Student: The target is a KTSC domain-containing protein from Mesorhizobium: MPSTSIRKTEYDPDRRILSVWFVATGKRYEFEGVPPETFAAFRAAFAKGRYFNDHIRNNFRYHLVASDSDPG

The starting binder is a nanobody: ELQLVESGGGLVQAGGSLTVSCAASGRLSGADQLGWSRQAPGKERELVAGITKGGRTIYADTVKGRFTISRDNAKNTLYLQMNSLKPEDTAMYYCAAQNRQTRYSFDDYWGQGTQVTVSG

The predicted pose of the binder on its target:
Amino acid sequence: MPSTSIRKTEYDPDRRILSVWFVATGKRYEFEGVPPETFAAFRAAFAKGRYFNDHIRNNFRYHLVASDSDPG
Amino acid sequence: ELQLVESGGGLVQAGGSLTVSCAASGRLSGADQLGWSRQAPGKERELVAGITKGGRTIYADTVKGRFTISRDNAKNTLYLQMNSLKPEDTAMYYCAAQNRQTRYSFDDYWGQGTQVTVSG
Repeated sequence: MPSTSIRKTEYDPDRRILSVWFVATGKRYEFEGVPPETFAAFRAAFAKGRYFNDHIRNNFRYHLVASDSDPG
Repeated sequence: ELQLVESGGGLVQAGGSLTVSCAASGRLSGADQLGWSRQAPGKERELVAGITKGGRTIYADTVKGRFTISRDNAKNTLYLQMNSLKPEDTAMYYCAAQNRQTRYSFDDYWGQGTQVTVSG
């Protein structure tokens, strides 16, 4: 992930999946096993990119969400 | 959709002062958090200053006492007053806003940036 500027964030508390869309690529990444308290701290942080880098980026498994597997 | 446009950047000598502004296409009073971030060449974007809807402010340690964030909801504009500028303050300065959509989601809006260059 070359940029930490975040465009959008969504959290699924039932599945503990955090979705983050980055400004530079527009790509969505899903982070697995993110505790609700981690999301709450992320939500409260002013420096979201810094919080993400310090507490999320390297602490949870993640994958790029394919925008569409349809050939289109 | 909130659009943000920064202005007021330029070349200034070390020790000088500069104000950058961020004009918004939507209501800034509705944003939960507003702020200024900067990115110098070869460095990651870093938060410089932030202000909440309720008026609480924060500053990066590197700018405390020199920079002041403020907003004017009537003019729908966010400001950053920069005093005692140093060459290490040289960066592209970005305005940002965060709007809550639900308890579990946020939208972040960013401007295109305005360049501040401090010489000397």

With both numbered sequentially, not by an antibody scheme, where do they meet?

Tutor: The binder's CDR3 pairs backbone to backbone with the target strand from R7 to Y11 and reaches the helical residues F39 and R43. CDR1, CDR2 and framework L47 gather around target F46, in a loop near K48. All structures and binding changes here are computed predictions, not experimental observations.

Student: What is the expected affinity change for the first step, Q33A+G50D+D107R?

Tutor: A large decrease, with no reliable bound structure. Alanine cannot make CDR1 Q33's hydrogen bond to target K48, G50D puts a charge beside target F46, and D107R brings a positive charge near target R7 and K8. Any of these could be responsible.

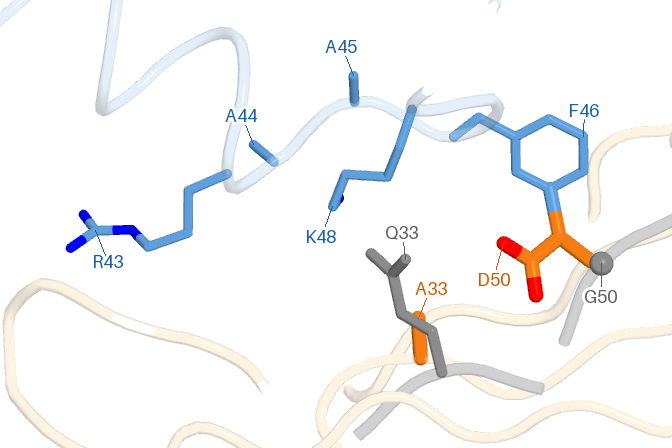
Q33A and G50D near target F46 and K48, with old side chains gray, new ones orange and target residues blue. Here and below, any dashes link polar atoms that lie close in one sampled model; the description keeps to bonds found in a majority of the models.

Student: Does Q33D+I51V+Y104L weaken or strengthen the grip?

Tutor: It greatly weakens the predicted grip, and again the binder cannot be placed with confidence. In the baseline, Q33 touches target F46 and K48, I51 grazes F46, and Y104 rests on target Y11 and P13. The three effects cannot be separated.

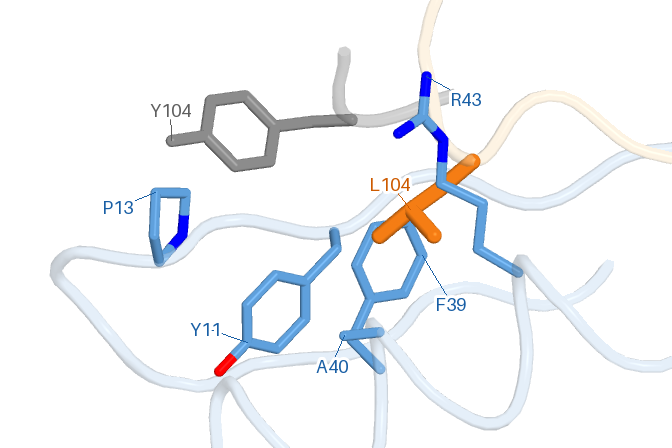
Y104L, overlaid on the earlier design's pose, near target Y11 and P13.

Student: Is D108I expected to keep, gain or lose binding?

Tutor: Likely to gain a great deal. This CDR3 position keeps its backbone bond with target R7 and its contact with I6, while its packing shifts from R7 to target K48. Binder E44, Q98 and F106 add hydrogen bonds to target T4, R43 and T9, respectively. Despite the positive charges nearby, the spot seems to prefer a hydrophobic side chain, which suits I6 and lysine's hydrocarbon stem. D108I joins the baseline.

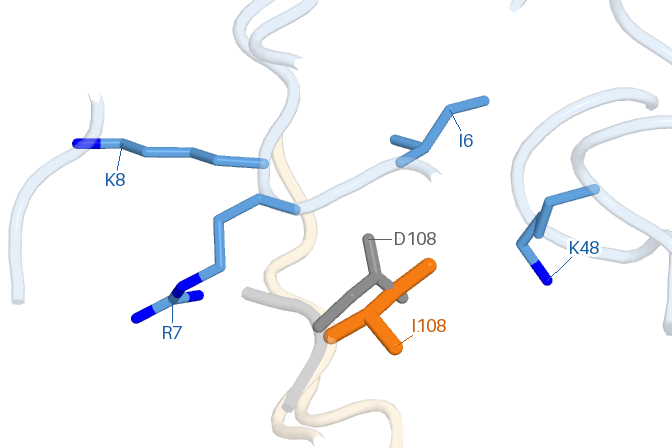
D108I among target I6, R7, K8 and K48.

Student: Does Q33R+F106L+I108T do anything to binding at all?

Tutor: Yes, it sharply weakens predicted binding. R33 gains a bond to the backbone of target A45 but sits close to the like-charged K48. L106 loses the ring's packing against target T9, F39 and F42, and T108 loses that against I6 and K48. The backbone pairing survives, suggesting that it is not enough by itself.

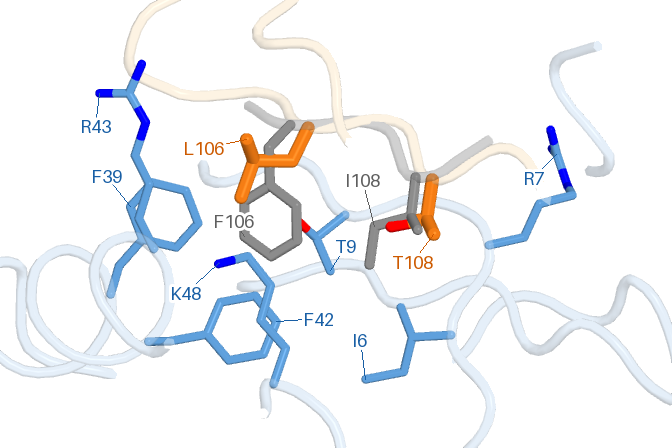
F106L and I108T with target I6, T9, F39, F42 and K48.

Student: What affinity change is expected from G50M+I51V+T52I?

Tutor: None to speak of, so the baseline stays. In CDR2, M50 and I52 both lie against target F46, while V51 makes no lasting contact. Binder Q33 loses its own contact with F46, and Q33 and Q98 lose bonds to the target backbone, so gains and losses may cancel.

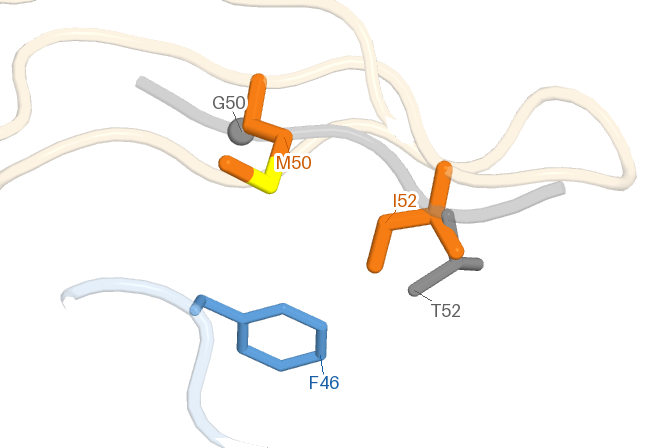
T52I and G50M beside target F46.

Student: Does Y104F loosen or tighten the grip?

Tutor: Neither, the modelled grip is essentially unchanged. Phenylalanine keeps the backbone bond with target Y11 and still covers Y11 and P13, so the hydroxyl appears dispensable. The baseline retains tyrosine.

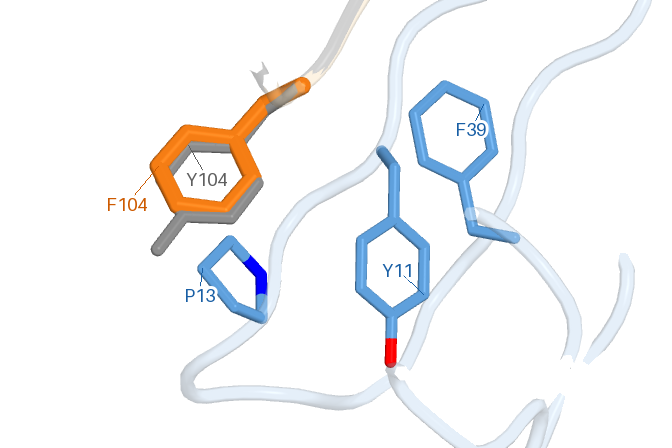
Y104F with target Y11, P13 and F39.

Student: Should F106L alone keep, gain or lose binding?

Tutor: It is predicted to lose binding. Binder F106 nestles among target T9, F39, F42, R43 and K48, between strand and helix. Leucine still pairs with T9's backbone but packs only against F42 and K48. It is hydrophobic too, but probably too small to fill this pocket.

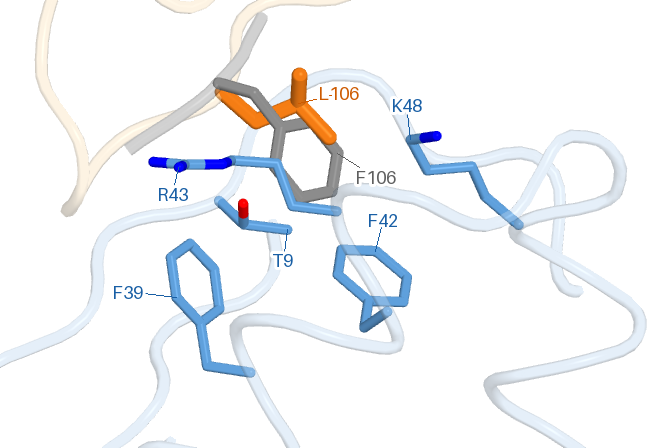
F106L among target T9, F39, F42, R43 and K48.

Student: Does D107Q affect binding at all?

Tutor: Not really, it is predicted to be neutral. Binder D107 only brushes target R7 and K8, whereas glutamine leans on K8. Trading the negative charge for that contact brings no evident benefit, and D107 stays.

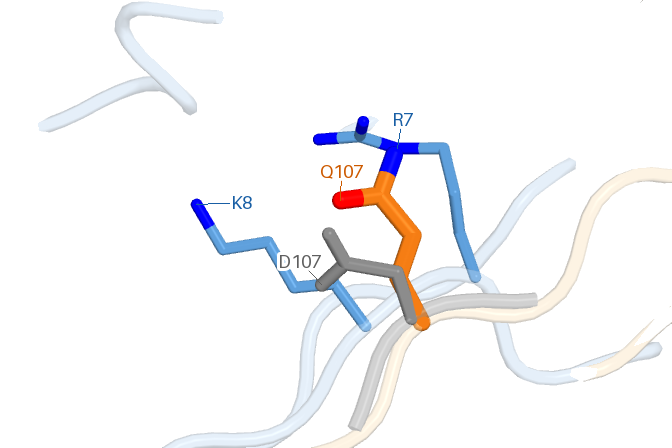
D107Q beside target R7 and K8.

Student: What is the expected affinity change for T52Y+R103Y+Y104L?

Tutor: A decrease. Y52 still contacts target F46, and Y103 bonds through its backbone to target R43, which the arginine scarcely reaches. L104 keeps its backbone bond and its contact with target P13, but no longer packs against Y11. Losing that aromatic contact is a plausible cause, though this step does not isolate it.

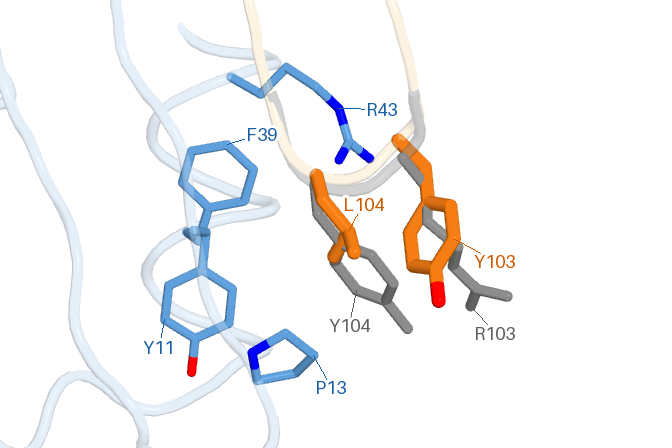
Y104L and R103Y with target Y11, P13, F39 and R43.

Student: Does R56N weaken or strengthen the hold?

Tutor: Neither, by prediction. Both side chains only skim target F46 from CDR2, so there is probably little to gain or lose. The edit is not kept.

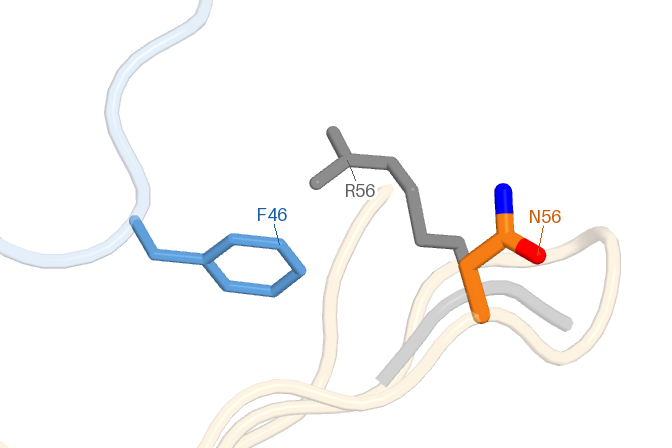
R56N near target F46.

Student: Is S105E expected to keep, gain or lose binding?

Tutor: Likely to lose it. Binder S105 lies against target E10. Glutamate keeps that contact but sets two negative charges side by side, where they presumably repel. The hydrogen bond from binder E44 to target T4 also disappears.

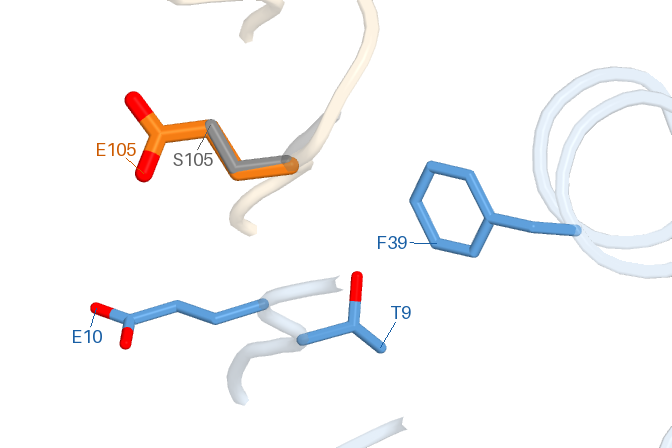
S105E with target T9, E10 and F39.

Student: Does T52V do anything to binding?

Tutor: Not really, computed binding is about level. Valine swaps threonine's hydroxyl for a methyl and touches target F46 as before, suggesting that either small branched residue serves. T52 remains.

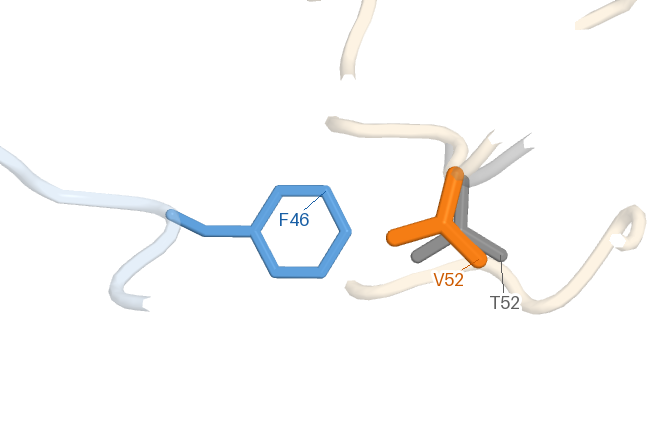
T52V beside target F46.

Student: What change in affinity should I expect from I58Y?

Tutor: A predicted increase. Both residues pack against target F46 from CDR2, and binder E44 loses its bond to target T4, so the contacts alone do not explain the gain. Tyrosine's broad ring may meet the phenylalanine better than a branched chain does. I58Y joins D108I in the baseline.

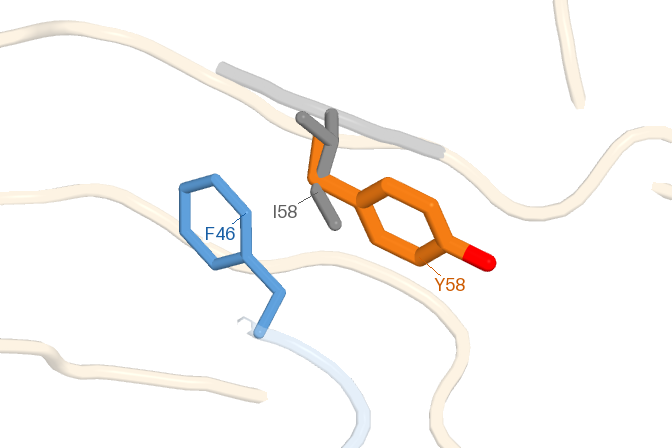
I58Y beside target F46.

Student: Does Q33I+Q98T+R100Y weaken or strengthen the grip?

Tutor: It strengthens the predicted grip. I33 stays against target F46 but gives up hydrogen bonds to A44 and K48, and T98 gives up those to target R43 and K48. Where R100 has no stable contact in the baseline, Y100 lies along target R43 and bonds to its backbone. Elsewhere, binder T102 bonds to R43 and binder E44 regains T4, while I108 leaves K48. Replacing a positive charge near R43 with a ring may help, but the credit belongs to the trio, and all three enter the baseline.

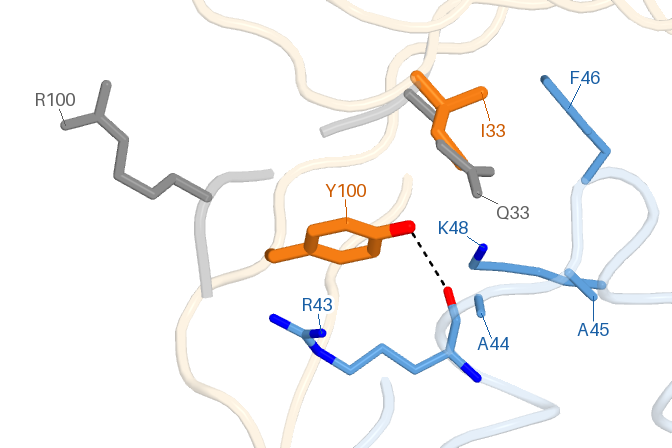
Q33I and R100Y with target R43, A44, F46 and K48.

Student: Will Y100L+F106L+I108D keep, gain or lose binding?

Tutor: It is predicted to lose heavily, with no trustworthy complex to inspect. The edits remove the ring on target R43, the ring beside target F39 and F42, and the hydrophobic side chain on target I6. The loss fits the earlier single edits at binder 106 and 108, while Y100L's share is unknown.

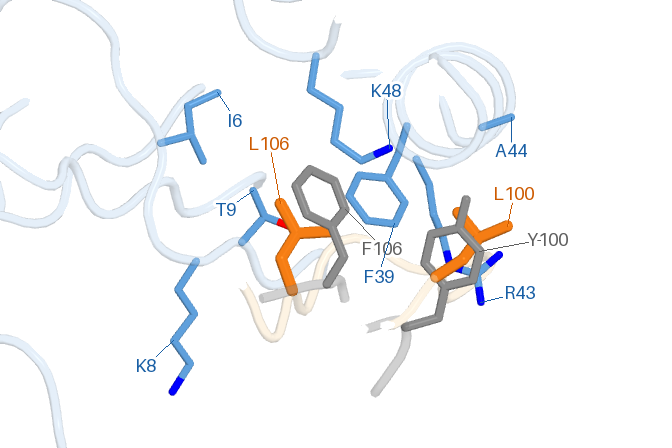
F106L and Y100L, overlaid on the earlier design's pose, near target T9, F39, R43 and K48.

Student: Does S105W make any difference to binding?

Tutor: Yes, predicted binding is far weaker. Tryptophan keeps serine's contact with target E10, reaches K8 and bonds to T9's backbone, so the contacts do not account for the loss. Its bulk may be hard to accommodate along the paired strands.

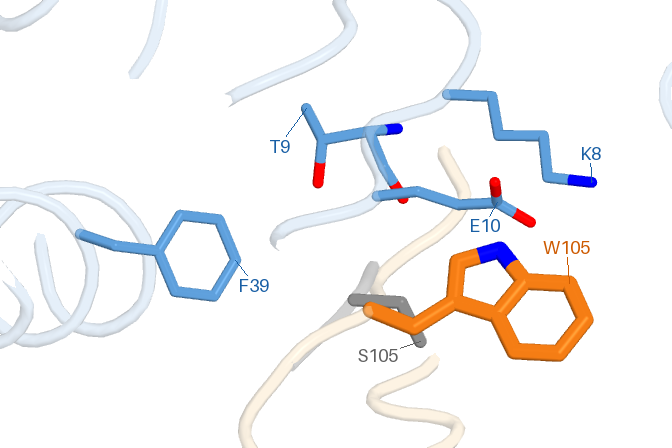
S105W with target K8, T9 and E10.

Student: What is the expected affinity change for S105N?

Tutor: None to speak of. Asparagine gives up the packing on target E10, its backbone bonds to target R43, and binder Y100 gains a bond to target K48. A modest, uncharged side chain seems tolerated here. The baseline keeps serine.

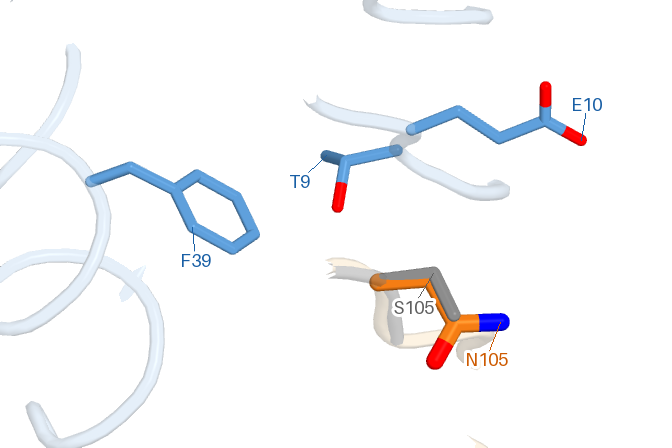
S105N with target T9, E10 and F39.

Student: On this baseline, does Y104F weaken or strengthen the grip?

Tutor: Neither, the predicted grip again holds steady. Contacts with target Y11 and P13 persist, and binder E44 adds packing against target T4. The hydroxyl still seems unimportant, and the edit is not adopted.

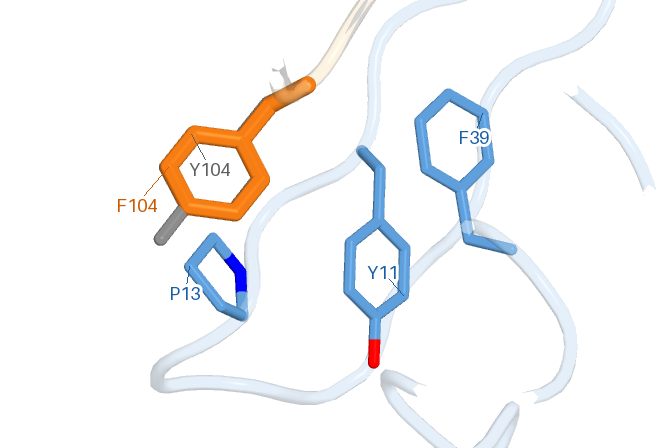
Y104F near target Y11, P13 and F39.

Student: Is Y104W expected to keep, gain or lose binding?

Tutor: Likely to keep it. The larger ring preserves the contacts with target Y11 and P13 and extends to P36 and F39, while binder E44 loses its bond to target T4. The wider reach brings no net advantage, so Y104 stays.

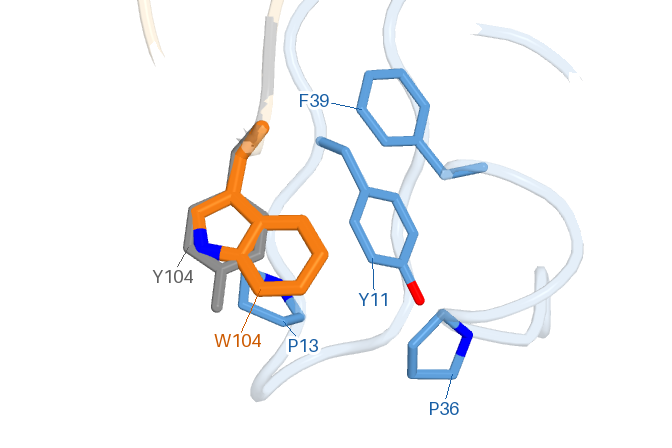
Y104W with target Y11, P13, P36 and F39.

Student: Which design is best overall?

Tutor: The one carrying Q33I+I58Y+Q98T+R100Y+D108I. Its interface is modelled with confidence, and it is predicted to bind far better than the start: ELQLVESGGGLVQAGGSLTVSCAASGRLSGADILGWSRQAPGKERELVAGITKGGRTYYADTVKGRFTISRDNAKNTLYLQMNSLKPEDTAMYYCAATNYQTRYSFDIYWGQGTQVTVSG

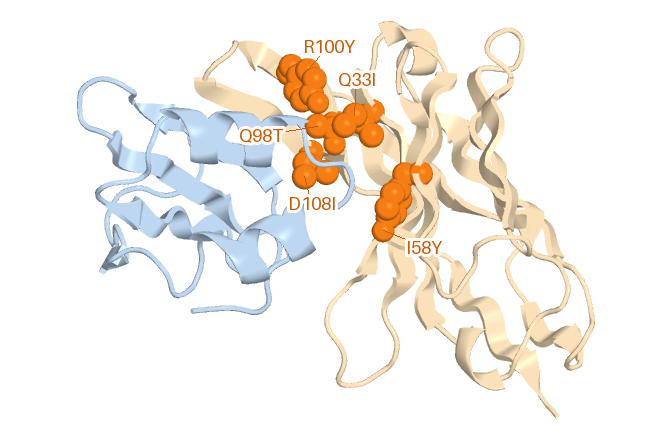
The whole final complex, with the target pale blue, the binder pale orange and side chains that differ from the start as orange spheres.

Student: What does this target want from a binder?

Tutor: The predictions favor a CDR3 that pairs with the backbone of target R7, T9 and Y11 and supports that pairing with hydrophobic side chains: isoleucine at 108 against target I6, phenylalanine at 106 between strand and helix, and tyrosine, phenylalanine or tryptophan at 104 over target Y11 and P13.

Around target F46 they favor tyrosine at binder 58, alongside L47 and a tolerant position 52. Binder I33, T98 and Y100 are favored as a set, with I33 on target F46 and Y100 on target R43. Framework E44, R45 and W110 complete the interface with hydrogen bonds to target T4, S5 and I6.

They argue against aspartate at binder 108, leucine at 106, and a negative or very bulky residue at 105, where serine or asparagine fits. Extra contacts alone do not guarantee better predicted binding, so match each side chain's size and charge to its surroundings.